Substitutions in a minibinder against ZapA

The target was the cell division protein ZapA from Bacillales, or possibly one domain of it: MANNEKNRIITTIYGQEYTIVGSEPTDHLKKVAQIVDGKMHEIGAQNRALDSGRLAVLTAVNMTHDYLLLLEKYRELESRLENS

The starting design was a 93-residue minibinder: MSDDKKKEIDLDELSKKFEKLFEEAKKTGDLEVIEEFLKKNFKPDEFALLLFIFASNAIEKRIKSDDKESKEEIEKDLEFLLEILESLLDKNS

The site had two parts. A short binder strand paired with the target strand around Y18 to V21, near target K6. Binder helices 4 and 5 lay across a mostly hydrophobic helical surface that included target V32, I35, V57, A60, V61, Y67 and L71, with charged R75 and E78 at one end. Nothing here was measured in a lab, and every structure and binding effect is a computational prediction. Each round modified the baseline, meaning the best design up to that point.

Round 1. The first substitution was D to E at position 10, where the binder's strand formed a salt bridge with target K6. Relative to the baseline, this left the predicted association about the same, and it was not kept. E10 made the same salt bridge, so the lysine could apparently accommodate either length of acidic side chain.

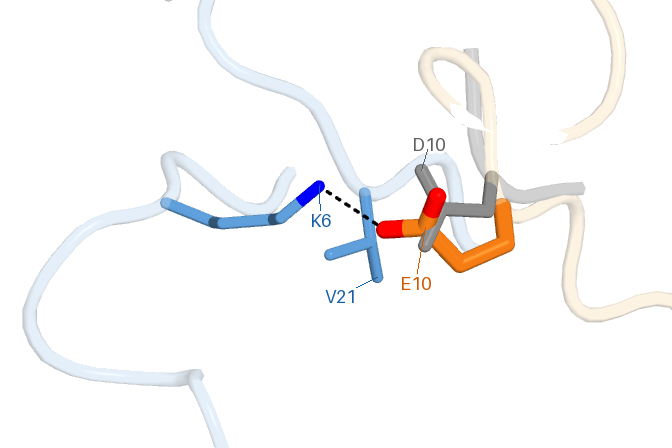
D to E at binder position 10 beside target K6 and V21, with the old side chain gray, the new one orange and target residues blue. Throughout, dashed lines are the polar contacts of just the one model drawn; the description keeps to bonds found in a majority of the models.

Round 2. This round combined K to N at position 7 with L to I at position 85. Binder K7 had a backbone hydrogen bond with target T19, and L85 rested against target A60 and V61. The variant was predicted to bind more weakly than the baseline and was dropped. It could not be placed reliably on the target, so there were no new contacts to interpret and no way to single out either substitution.

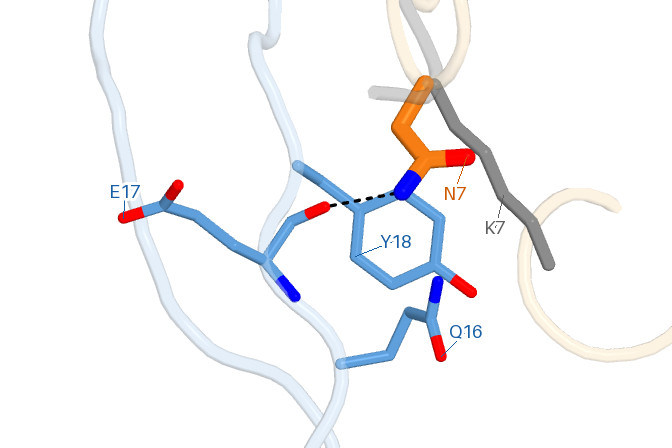
K to N at binder position 7, with target Q16, E17 and Y18.

Round 3. Next came L to A at position 89, where the leucine in helix 5 lay against target V57 and L58. What this did, basically, was leave modelled binding as it was, so the leucine stayed. A89 only grazed target V57, but binder L88 picked up contact with that valine and may have compensated.

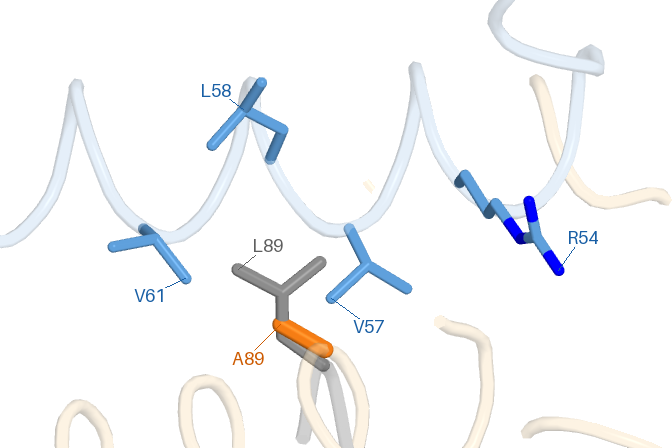
L to A at binder position 89, with target R54, V57, L58 and V61.

Round 4. The substitution was K to A at position 7, the residue bonded through its backbone to target T19. Versus the baseline, it was predicted to bind about equally well and was not adopted. A7 kept the hydrogen bond, which needs no particular side chain, and touched target Y18. The lysine therefore looked dispensable. That cast some suspicion on position 85 in round 2, although asparagine need not behave like alanine.

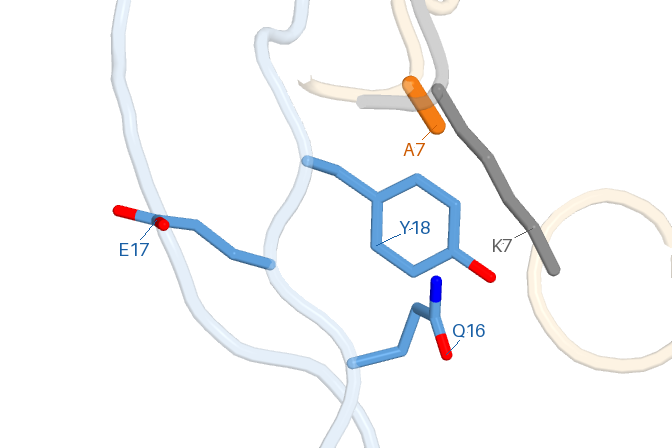
K to A at binder position 7, with target Q16, E17 and Y18.

Round 5. Three substitutions went in together: D to I at position 45, F to H at position 52 and L to F at position 89. Binder D45 hydrogen-bonded to target Y18, F52 sat among target V32, I35, V36, M63 and Y67, and L89 touched target V57 and L58. The set greatly strengthened the predicted association and became the baseline. I45 nestled against target I13, Y18 and M40, a largely nonpolar patch that plausibly suited it better than a charge. H52 lost target V36 but hydrogen-bonded to Y67, while F89 added packing and a backbone hydrogen bond with target R54. Their individual contributions could not be separated.

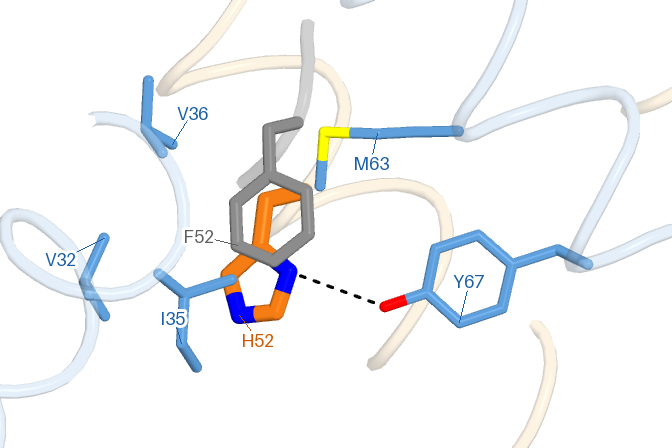
F to H at binder position 52, with target V32, I35, V36, M63 and Y67.

Round 6. This variant had L to V at position 49, I to A at position 63 and L to I at position 82. Binder L49 touched target I13 and V36, I63 touched target Y74, and L82 spanned target V61, T64, H65 and L68. It was computed to bind far more weakly than the baseline and was discarded. V49 no longer reached target I13, A63 had no lasting target contact, and I82 lost target V61. Shortening or reshaping these side chains probably loosened the hydrophobic packing, though any one might have dominated.

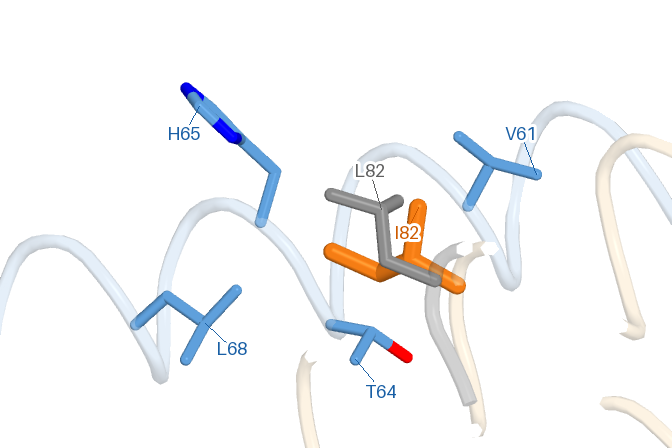
L to I at binder position 82, with target V61, T64, H65 and L68.

Round 7. Here the substitution was R to Y at position 62. The binder's arginine touched target L71 and formed a salt bridge with E78, but also sat near the positive charge of target R75. The effect was to boost predicted binding, and the tyrosine joined the baseline. Y62 lay against target L71 and Y74. Aromatic packing and relief from charge repulsion seemingly outweighed the lost salt bridge.

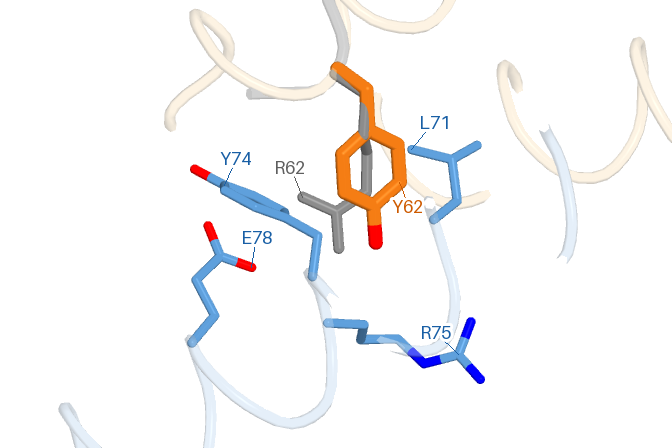
R to Y at binder position 62, with target L71, Y74, R75 and E78.

Round 8. The binder's strand received E to Y at position 8 and I to E at position 9. E8 had a salt bridge with target R8 and lay over T19 and V21. I9 touched target Y18 and I20, and its backbone paired with T19 and V21. Versus the baseline, the variant bound much worse in the prediction and was set aside. The backbone pairing survived, but Y8 lacked the salt bridge and E9 lost the side-chain packing. Strand pairing alone was apparently insufficient, though the two losses could not be weighed separately.

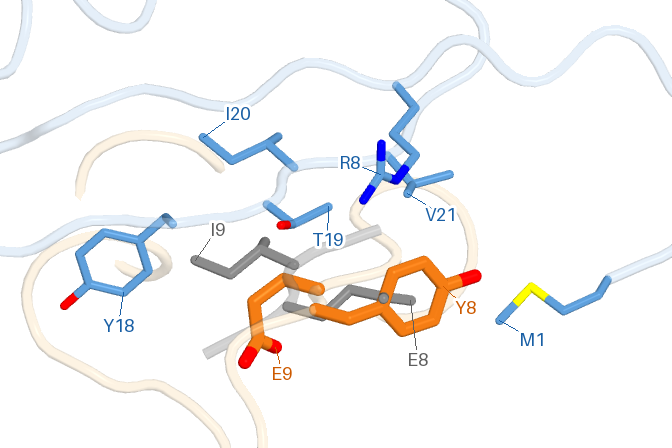
E to Y at binder position 8 and I to E at position 9, with target M1, R8, Y18, T19, I20 and V21.

Round 9. This round paired P to V at position 44 with I to E at position 45. Binder P44 sat against target G53, and I45 against target I13, Y18 and M40. Relative to the baseline, the pair sharply weakened the modelled association and was not retained. V44 left target G53 and only brushed Y18 and A56. E45 kept the isoleucine's neighbors, added target Y14 and hydrogen-bonded to Y18. Burying a carboxylate there may have cost more than the bond returned, but removing the proline could also have disturbed this end of helix 4.

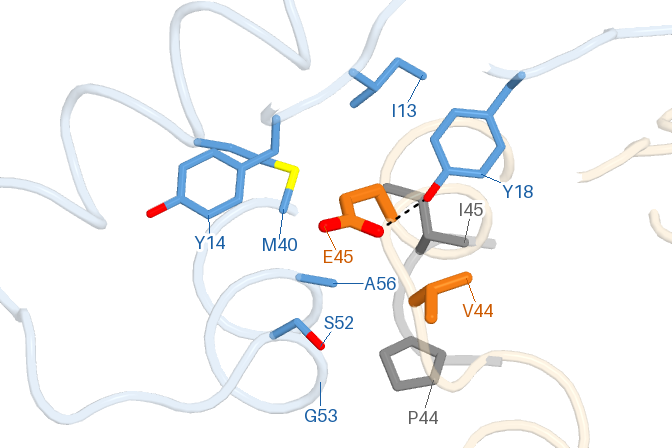
P to V at binder position 44 and I to E at position 45, with target I13, Y14, Y18, M40, S52, G53 and A56.

Round 10. The substitution was D to K at position 66, a binder loop residue with no persistent target contact. The variant and the baseline were predicted to bind about the same, so the aspartate stayed. K66 also stayed clear of the target, which probably explained why reversing the charge mattered so little.

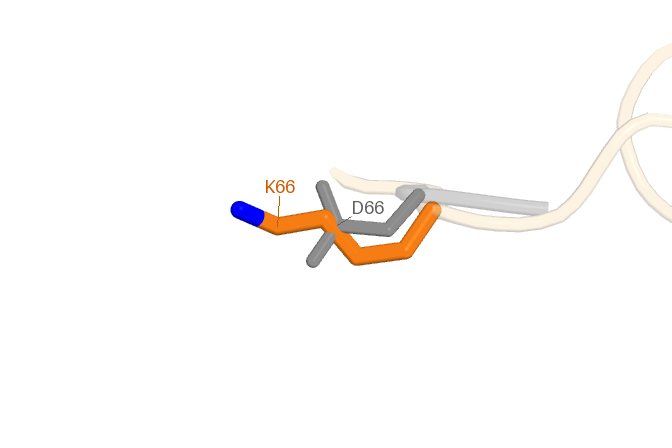
D to K at binder position 66, with no target residue near enough to draw.

Round 11. Next was D to I at position 10, where the binder's aspartate touched target K6 and V21 and formed a salt bridge with the lysine. This reduced predicted binding by a large margin, and the baseline stood. I10 made only glancing contact with target V21, and binder D12 and E13 also lost their contacts with target K6. Since glutamate had been tolerated in round 1, negative charge seemed to be the requirement, perhaps holding the lysine against this whole acidic stretch.

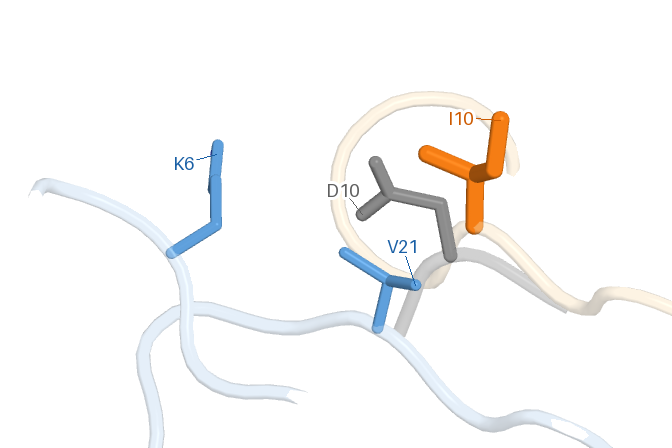
D to I at binder position 10, with target K6 and V21.

Round 12. This round tested H to V at position 52. The binder's histidine touched target V32, I35 and M63 and hydrogen-bonded to Y67. Versus the baseline, the variant was computed to bind about equally well and was not carried forward. V52 kept the nonpolar contacts without the hydrogen bond, suggesting that the bond was not essential.

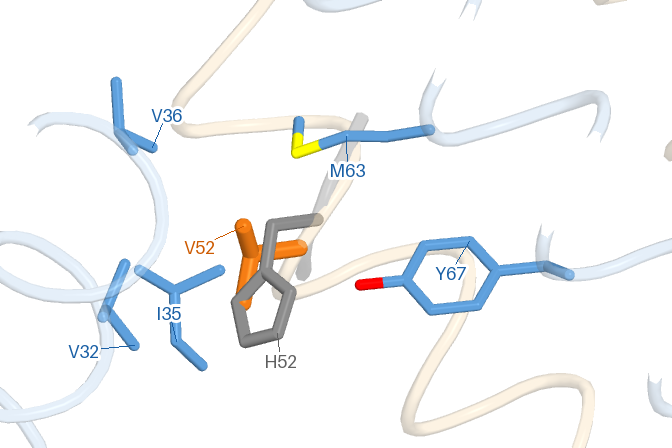
H to V at binder position 52, with target V32, I35, V36, M63 and Y67.

Round 13. The same histidine, beside target V32, I35, M63 and Y67, was changed again with H to L at position 52. This weakened the predicted association relative to the baseline, so histidine remained. L52 touched all of those residues, and the contacts did not explain the drop. The missing hydrogen bond was an unlikely cause by itself, because valine lacked it too. Leucine's shape may simply have fitted less well.

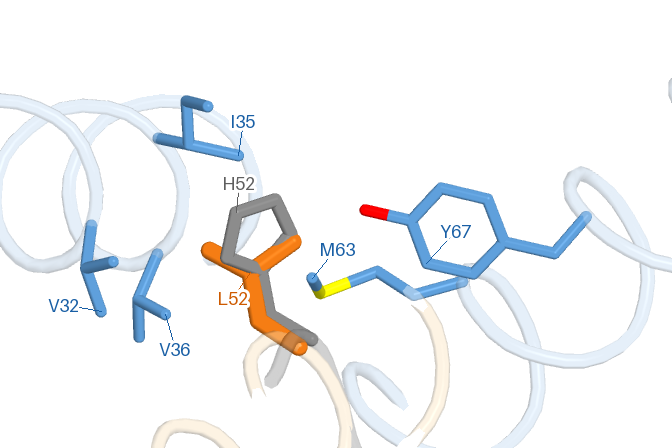
H to L at binder position 52, with target V32, I35, V36, M63 and Y67.

Round 14. The substitutions were F to I at position 47 and S to Q at position 93. Binder F47 only skimmed target V57 and A60, and the terminal S93 skimmed target R54. The variant was predicted to bind more tightly than the baseline and replaced it. I47 and Q93 remained marginal, near target A60 and R54 respectively, but binder A48 gained contact with target A56 and L88 with target V57. The benefit may have come indirectly from the helices settling, and neither substitution could be credited alone.

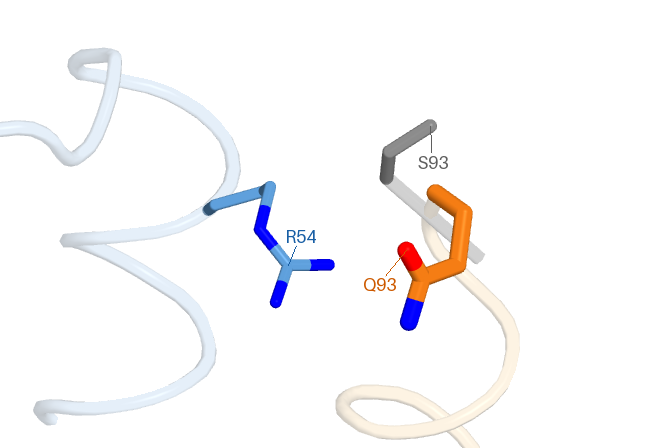
S to Q at binder position 93, with target R54.

Round 15. Next came L to M at position 51, where the binder's leucine lay against target A60, M63 and T64. This boosted modelled binding, and the variant became the baseline. Of those neighbors, M51 kept only target A60, so the contacts did not account for the gain. A flexible, unbranched side chain might have fitted more easily between the helices.

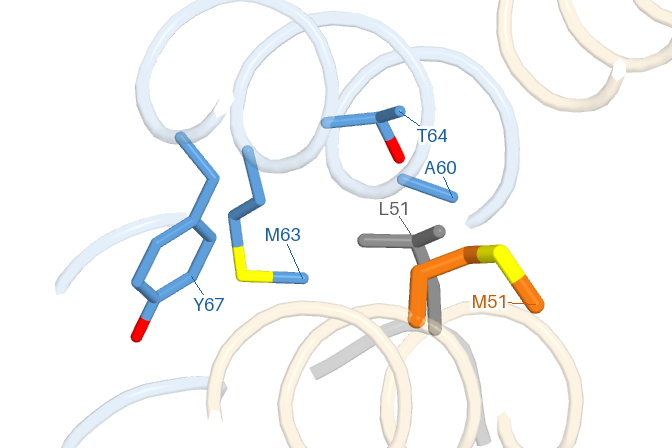
L to M at binder position 51, with target A60, M63, T64 and Y67.

Round 16. This round combined D to S at position 30, I to M at position 63 and K to R at position 71. Binder D30 had no regular target contact, I63 touched target Y74, and K71 formed a salt bridge with target E78. Versus the baseline, the variant was predicted to bind about as well and was not adopted. S30 stayed off the interface, M63 still met target Y74 and R71 kept the salt bridge, so preserving the chemistry was probably enough.

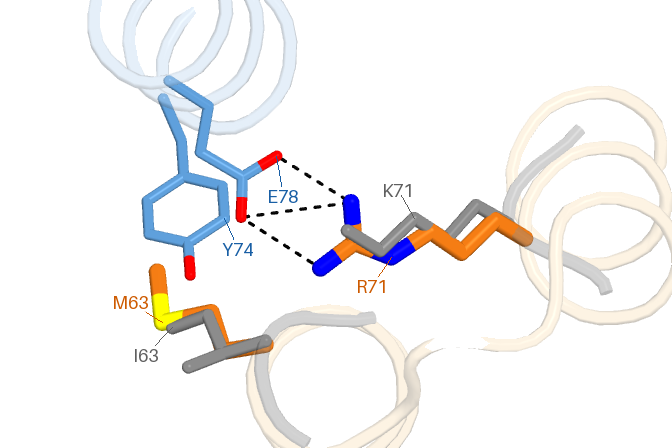
I to M at binder position 63 and K to R at position 71, with target Y74 and E78.

Round 17. The substitutions were I to M at position 34, E to Q at position 46 and D to K at position 66, none of which had a stable target contact beforehand. Together they did little to alter the predicted association, and the baseline stayed. The new side chains did not engage the target either, which likely explained the result.

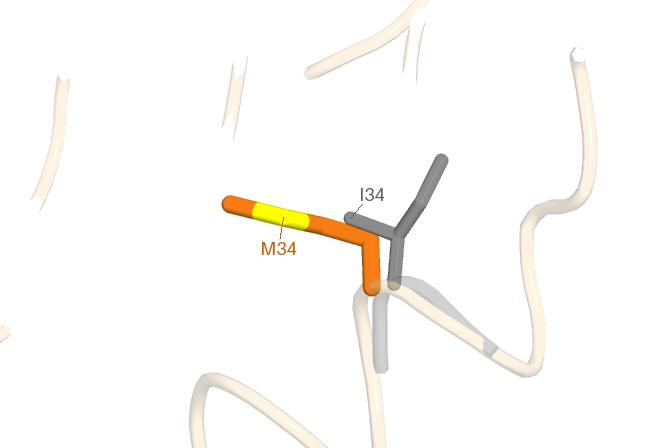
I to M at binder position 34, with no target residue near enough to draw.

The best design overall came from round 15 and carried I45, I47, M51, H52, Y62, F89 and Q93. It had a confidently modelled interface and was predicted to bind far better than the starting design.

Its sequence was: MSDDKKKEIDLDELSKKFEKLFEEAKKTGDLEVIEEFLKKNFKPIEIALLMHIFASNAIEKYIKSDDKESKEEIEKDLEFLLEILESLFDKNQ

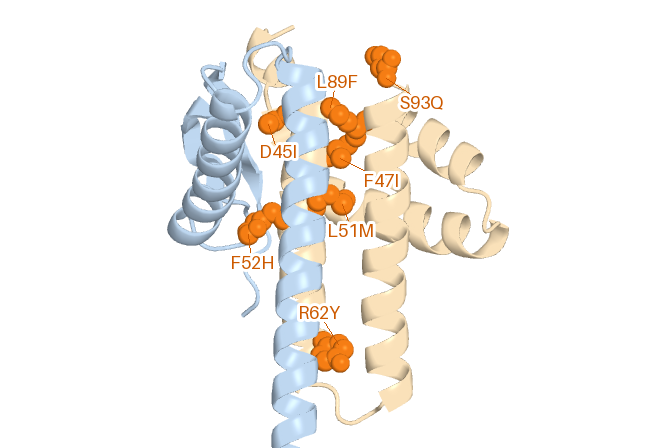
The final complex, with the target pale blue, the binder pale orange and side chains that differ from the start as orange spheres.

Along the target's strand, the predictions favored backbone pairing with T19 and V21, supported by a hydrophobic residue at binder position 9 and an acid at position 10 facing target K6. An acid at binder position 8, facing target R8, also seemed worth keeping.

On the helical surface, they favored the combination of binder P44 against target G53 and nonpolar I45 beside target I13 and Y18. They preferred methionine to leucine at position 51, histidine or valine to leucine at 52, and tyrosine to arginine at 62 beside target L71 and Y74. The best design also had leucines at 49, 82 and 85, a sizeable hydrophobic residue at 63, and F89 against target R54, V57 and L58, though these preferences came from combined substitutions.

The changes to avoid, by these predictions, were removing the acid at position 10 and, less certainly, putting acids at 9 or 45 or trimming and reshaping the hydrophobic side chains on helices 4 and 5 several at a time. Substitutions at binder positions 30, 34, 46 and 66, away from the target, brought no predicted benefit.